# Nanobody replacements against a Lachnospiraceae DUF4160 protein

Target, a DUF4160 domain-containing protein from Lachnospiraceae: MPVPQFNCFFGLRIFYWSKEGRPLEPIHFHVAKRPREHSTKVWILEDRSLKVEYISDDIDKKTLSRVLVMMEQYVNEYISEWEDFFGERATYIKDH

Starting nanobody, numbered sequentially along the chain: EVQLVESGGGLVQAGGSLRLSCVASGITFSNYPMAWYRQPPGNERDWVATILRRGTLYADSVKGRFTVSRDNAKNTLYLQMNSLEPEDTATYYCWDFNYDIWGQGTLVTVSS

All structures and all effects of sequence changes here are inferred by computation, not measured.

## CDR3 and the target's helix

Step 1 puts glycine in place of the binder's Phe97, and the model predicts improved binding. The phenylalanine rests on the target's Val69, whereas glycine makes no lasting contact. The binder's Trp95 now covers that valine and its Asp46 forms a salt bridge with target Lys62, though its Thr50 stops packing against target Ser65. Removing the ring may let the neighbours settle better. This variant becomes the incumbent, the best design so far.

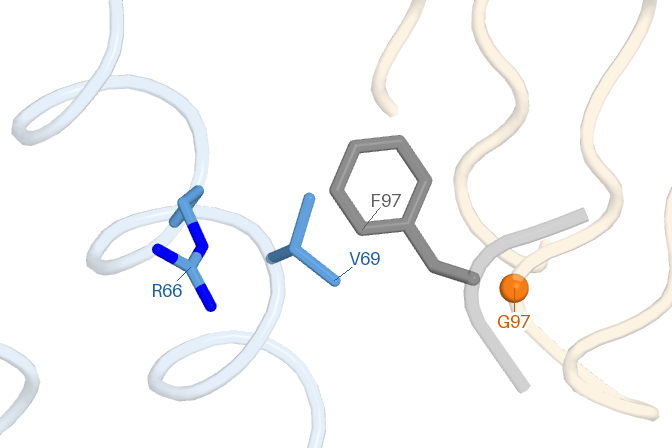
Glycine in place of Phe97 near target Arg66 and Val69, with the old side chain gray, the new one orange and the target blue. Dashes in these pictures mark polar contacts in a single prediction; the text follows the consensus of the predictions, so the two can differ.

## CDR2 and neighbouring CDR1

Step 2 tries glutamate in place of Arg53, isoleucine in place of Arg54 and phenylalanine in place of Leu57. The predicted outcome is a large loss of binding, with no reliable pose. In the incumbent, Arg53 hydrogen-bonds to the target's Asp47 backbone and lies against its Glu72, Arg54 forms salt bridges with its Asp47 and Asp95, and Leu57 rests on its helix. Trading positive charge for negative probably suits this acidic patch poorly.

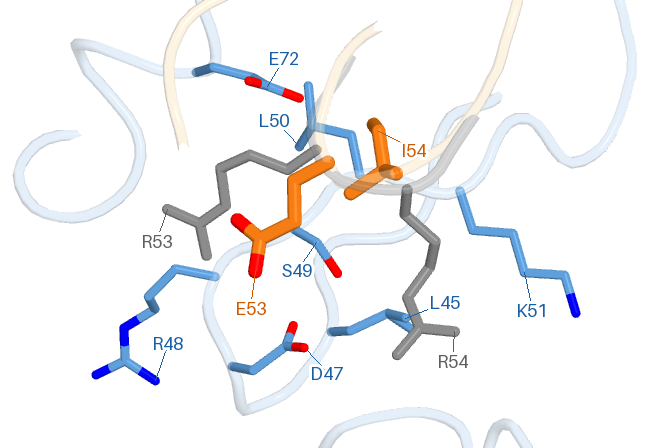
Isoleucine at 54 and glutamate at 53, laid onto the earlier pose near target Asp47, Ser49 and Glu72.

Step 3, glutamine in place of Thr50, is flagged for a predicted affinity loss. Threonine hydrogen-bonds to the target's Ser65. Glutamine instead bonds to target Asn7 and the backbone of Phe6, in a different pose. The longer side chain may not fit where the short hydroxyl does.

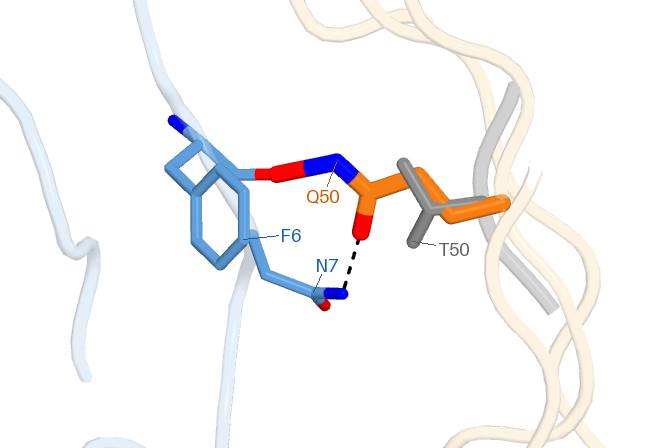
Glutamine in place of Thr50 by target Phe6 and Asn7, with the old binder laid onto the new pose.

In step 4, with glutamate in place of Pro33, isoleucine in place of Leu52 and methionine in place of Arg54, the complex is expected to form far less readily. No dependable pose emerges. Pro33 and Leu52 normally share the target's Val69 and Glu72, so the new glutamate could face both a nonpolar surface and a like charge. Arg54's charge disappears too, leaving the blame unresolved.

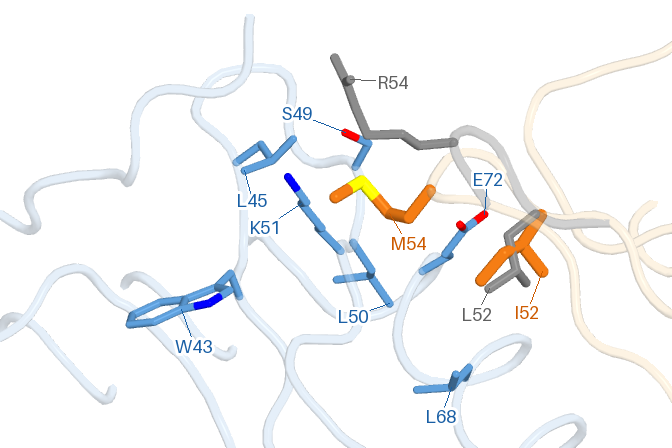
Methionine at 54 and isoleucine at 52, laid onto the earlier pose near target Leu45, Leu68 and Glu72.

Step 5 isolates methionine in place of Arg54. Relative to the incumbent, it greatly weakens the modelled association, and the pose becomes uncertain. Methionine could imitate arginine's packing against the target's Leu45, but not its salt bridges to Asp47 and Asp95 or its hydrogen bond to Ser49. The charged tip appears to matter more than the length.

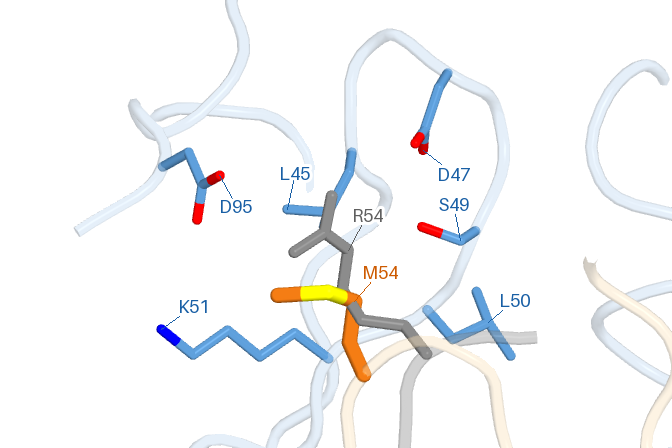
Methionine in place of Arg54 among target Leu45, Asp47, Ser49 and Asp95.

In step 6, with leucine in place of Pro33 and asparagine in place of both Leu52 and Arg53, predicted binding is much weaker than the incumbent's. The model cannot place the binder with confidence. Asparagine is a poor substitute for leucine against the target's nonpolar Leu68 and Val69, and may be too short to keep Arg53's bond to the target's Asp47 backbone. Either could contribute.

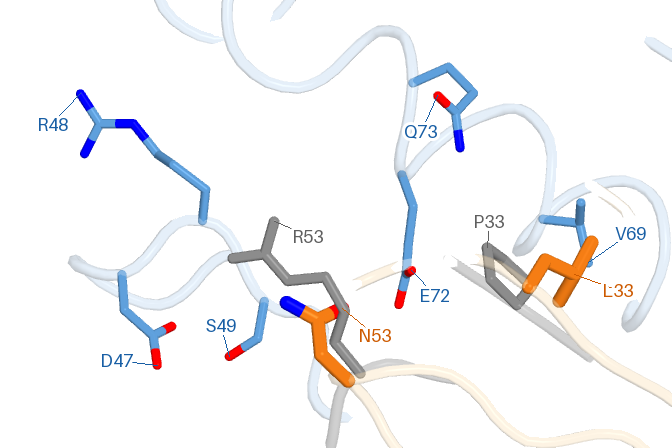
Asparagine at 53 and leucine at 33, laid onto the earlier pose near target Asp47, Val69 and Glu72.

For step 7, proline in place of Arg53, arginine in place of Leu57 and lysine in place of Tyr58, the model predicts badly impaired binding and gives no trustworthy pose. Proline may distort the backbone through which position 53 bonds to target Glu72. The new arginine brings charge to the target's Leu64 and Leu68, and the lysine could repel target Lys61, which Tyr58 only grazes.

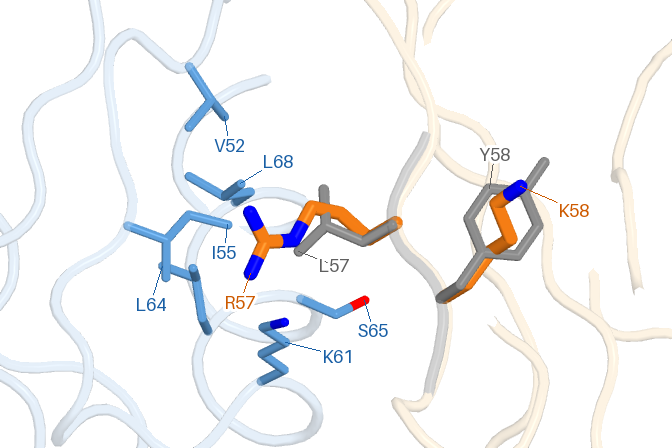
Arginine at 57 and lysine at 58, laid onto the earlier pose near target Lys61, Leu64 and Leu68.

Step 8 combines isoleucine in place of Arg54 with alanine in place of Leu57. The computed result is a large loss of binding, without a settled pose. Isoleucine cannot pair with the target's aspartates, and alanine offers little to cover its Leu64, Ser65 and Leu68, so a polar and a nonpolar anchor are probably lost together.

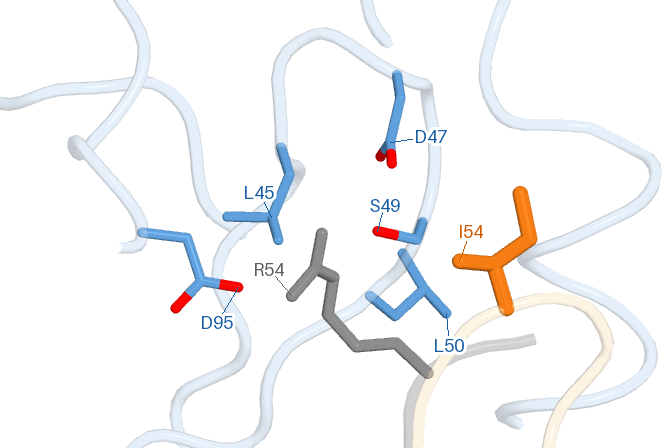
Isoleucine in place of Arg54 near target Leu45, Asp47 and Asp95.

Step 9 uses asparagine in place of Tyr32, glycine in place of Arg53 and asparagine in place of Leu57. It is flagged for a steep drop in predicted affinity, and its pose is unreliable. Tyr32 has no stable contact, so suspicion falls more on losing Arg53's side chain and on setting a polar amide against the target's leucines.

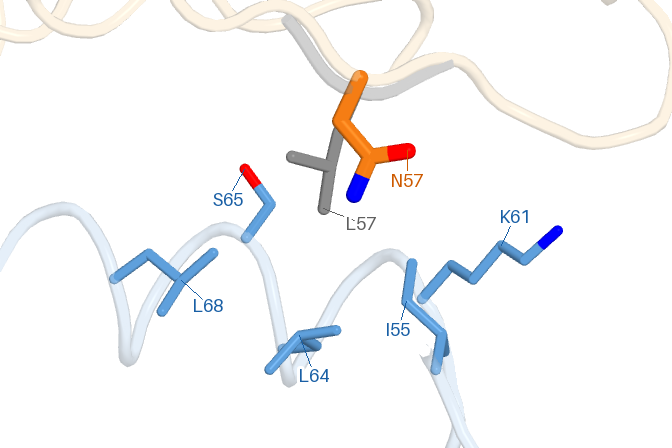
Asparagine in place of Leu57, laid onto the earlier pose near target Leu64, Ser65 and Leu68.

## The rim of the interface and the CDR2 core

In step 10, with proline in place of Tyr32 and glutamine in place of Asn98, the complex is predicted to form more readily. Neither old residue holds a steady contact in the incumbent. Proline adds none, and glutamine just brushes the target's Gln73. Proline might stiffen CDR1, but the contacts do not explain the gain. Both replacements enter the incumbent.

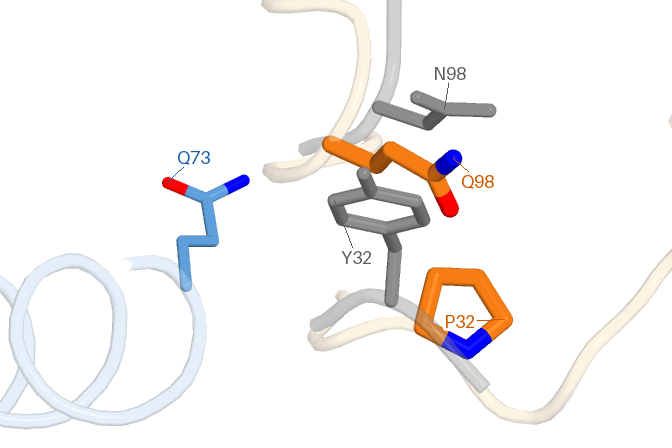
Glutamine at 98 and proline at 32, shown with target Gln73.

Step 11 has isoleucine in place of Arg54, asparagine in place of Leu57 and asparagine in place of Gln98. This sharply weakens the modelled association and leaves no credible pose. Reverting position 98 gives up only a faint touch on target Gln73. Losing the salt bridges at 54 and the nonpolar packing at 57 is the likelier cause.

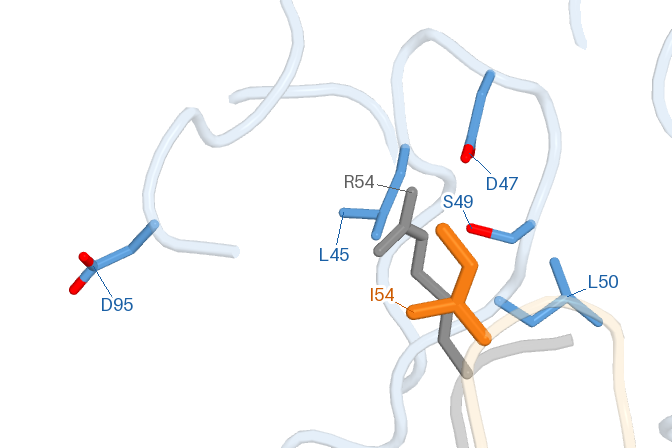
Isoleucine in place of Arg54, with target Asp47, Ser49 and Asp95.

In step 12, with lysine in place of Arg53, isoleucine in place of Thr56 and glutamate in place of Tyr99, computed binding is stronger than the incumbent's. Lysine keeps the positive charge, the backbone hydrogen bond to target Glu72 and the packing there, but lets go of target Asp47 and Ser49. The binder's Thr50 packs against target Ser65 again. Positions 56 and 99 make no consistent contact before or after, and no single replacement can be credited. All three carry forward.

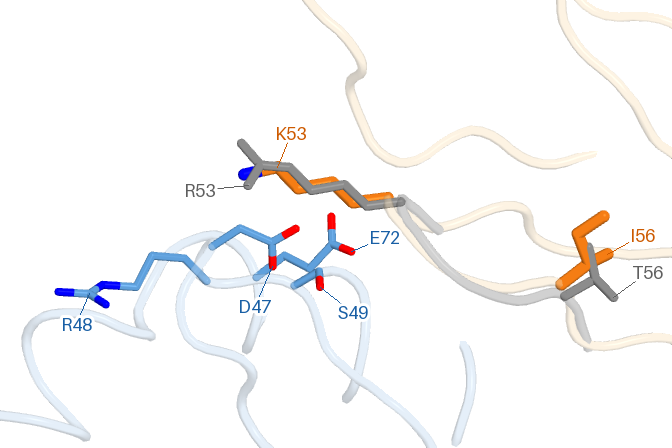
Lysine at 53 and isoleucine at 56, with target Asp47, Ser49 and Glu72.

## CDR2 between the helix and the acidic loops

For step 13, alanine in place of Pro33 and glutamate in place of Arg54, the model predicts impaired binding. Alanine still sits on the target's Val69. Glutamate abandons the target's aspartates and hydrogen-bonds to its His96, while the binder's Gly97 gains a backbone bond to target Gln73. These new bonds may explain why charge reversal here costs less than methionine did in step 5.

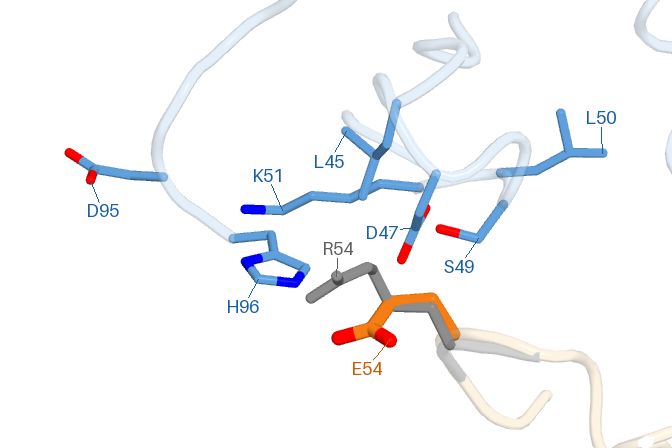
Glutamate in place of Arg54 near target Asp47, Asp95 and His96.

Step 14 pairs isoleucine in place of Arg54 with phenylalanine in place of Leu57. The expected outcome is a major loss of binding, with no convincing pose. Both replacements appeared in step 2, but this time position 53 stays positive. That charge apparently cannot compensate for missing salt bridges at 54 together with a bulkier residue on the target's helix.

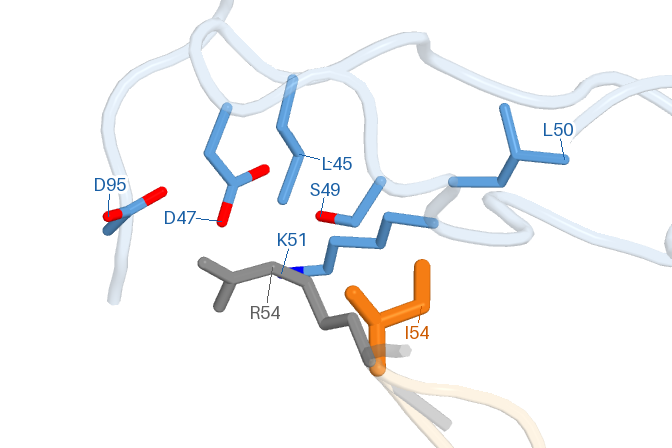
Isoleucine in place of Arg54 beside target Leu45, Asp47, Lys51 and Asp95.

Step 15, isoleucine in place of both Leu52 and Leu57, is flagged for a predicted drop in affinity. Position 52 loses the target's Leu68 and Val69, keeping only Glu72, and position 57 loses its Leu64 and Ser65, keeping only Leu68. Minor new contacts elsewhere do not make up for this. Isoleucine is just as hydrophobic but branches nearer the backbone, so shape seems to count.

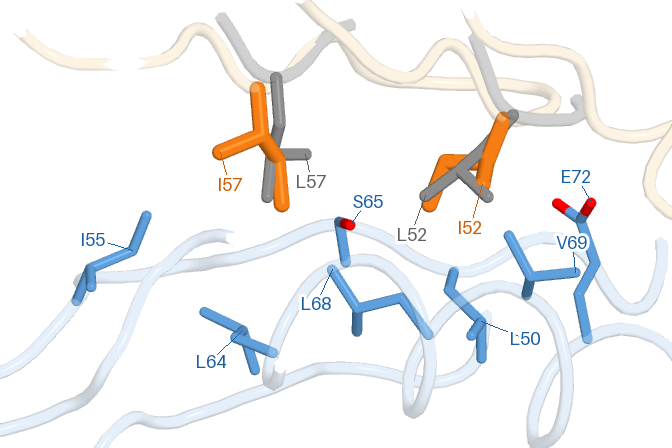
Isoleucines at 57 and 52 against target Leu64, Leu68, Val69 and Glu72.

In step 16, with phenylalanine in place of Leu57 and leucine in place of Gln98, the modelled complex forms much less readily. The ring keeps the target's Leu68 and reaches its Val52, but leaves Leu64 and Ser65. The binder's Arg54 also stops packing against target Asp95. Position 98 only skims target Gln73 either way, so a poor fit of the ring is the more plausible cause, though it is not isolated.

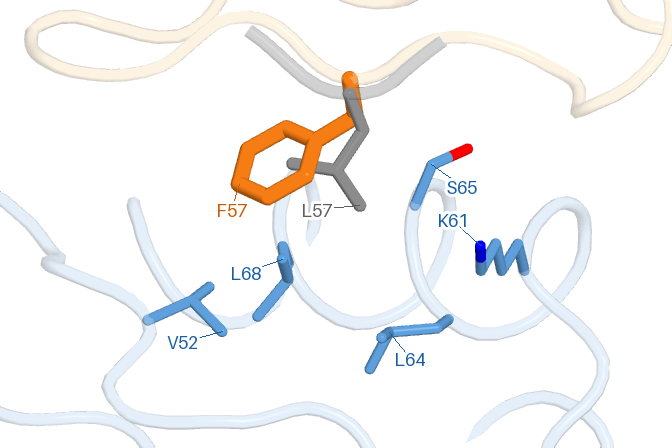
Phenylalanine in place of Leu57 among target Val52, Leu64, Ser65 and Leu68.

Step 17 tests isoleucine in place of Arg54 alone, and it greatly weakens the predicted association. Isoleucine merely leans on the target's Ser49. The salt bridges, the hydrogen bond and the packing on target Leu45 and Lys51 all vanish. This replacement could by itself account for the large losses in steps 2, 8, 11 and 14.

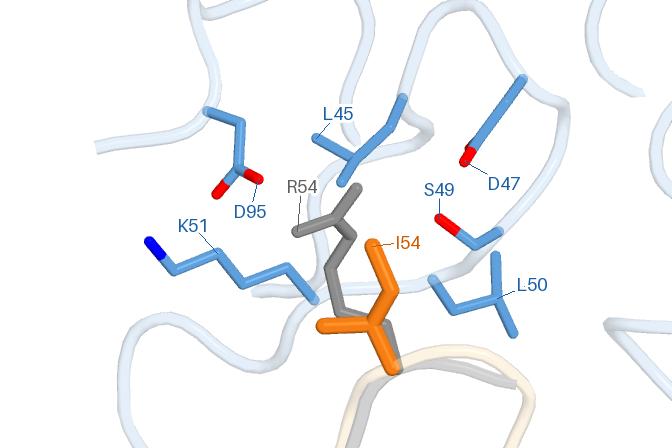
Isoleucine in place of Arg54 near target Leu45, Ser49, Lys51 and Asp95.

In step 18, with arginine in place of both Leu52 and Lys53, binding is predicted to be far weaker than the incumbent's, and the pose is in doubt. Earlier incumbents tolerate arginine at 53. That points toward position 52, where a long charged side chain displaces leucine from the target's Leu68 and Val69, although target Glu72 is nearby.

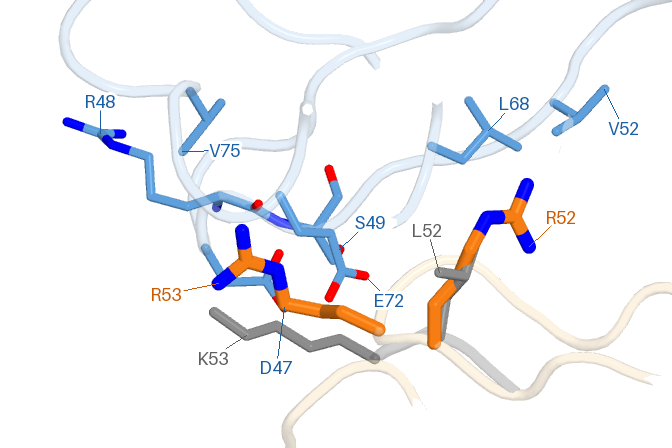
Arginines at 52 and 53, laid onto the earlier pose near target Asp47, Leu68 and Glu72.

For step 19, phenylalanine in place of Pro33, tyrosine in place of Arg54 and arginine in place of Tyr58, the model predicts severely impaired binding and finds no firm pose. Tyrosine cannot form salt bridges with the target's aspartates. Phenylalanine may also crowd target Val69, and the new arginine may repel target Lys61.

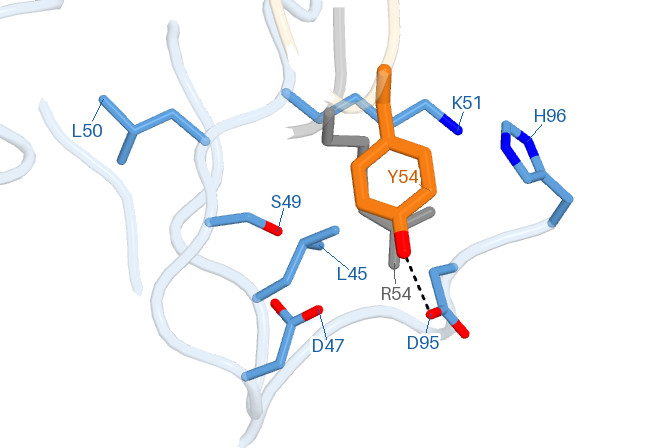
Tyrosine in place of Arg54 near target Asp47, Asp95 and His96.

## The whole interface

The best design is the incumbent from step 12, carrying Pro32, Lys53, Ile56, Gly97, Gln98 and Glu99. It is predicted to bind far better than the start, with a confidently modelled interface.

Final sequence: EVQLVESGGGLVQAGGSLRLSCVASGITFSNPPMAWYRQPPGNERDWVATILKRGILYADSVKGRFTVSRDNAKNTLYLQMNSLEPEDTATYYCWDGQEDIWGQGTLVTVSS

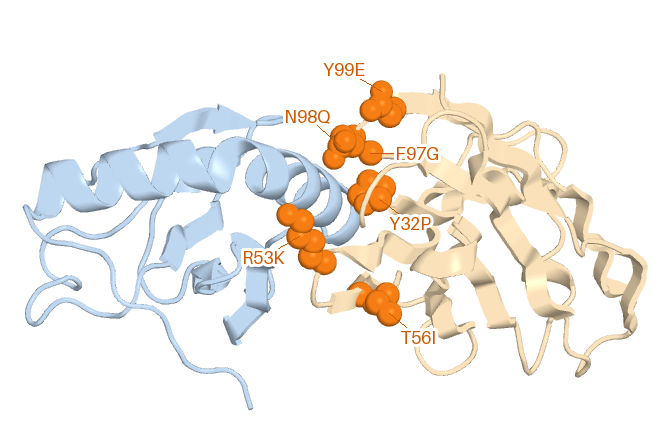
The final complex, with the target pale blue, the binder pale orange and side chains that differ from the start as orange spheres.

The predictions most clearly favor arginine at binder position 54, bridging the target's Asp47 and Asp95 and hydrogen-bonding to its Ser49. Along the target's helix, they favor leucines at 52 and 57 over Leu64, Leu68 and Val69, although neither is replaced alone, and a small hydroxyl at 50 for Ser65. Position 53 accepts lysine or arginine beside target Glu72.

The binder's Pro33 and Trp95 cover target Val69, with glycine preferred to phenylalanine at 97. In the framework, Trp47 lies against target Lys61, Lys62 and Ser65, and Asp60 pairs with that Lys61, though neither is varied.

The predictions argue against removing the positive charge at 54, putting glutamine at 50, or giving 52 and 57 polar, charged or differently shaped side chains. They favor preserving this core and varying the positions around it.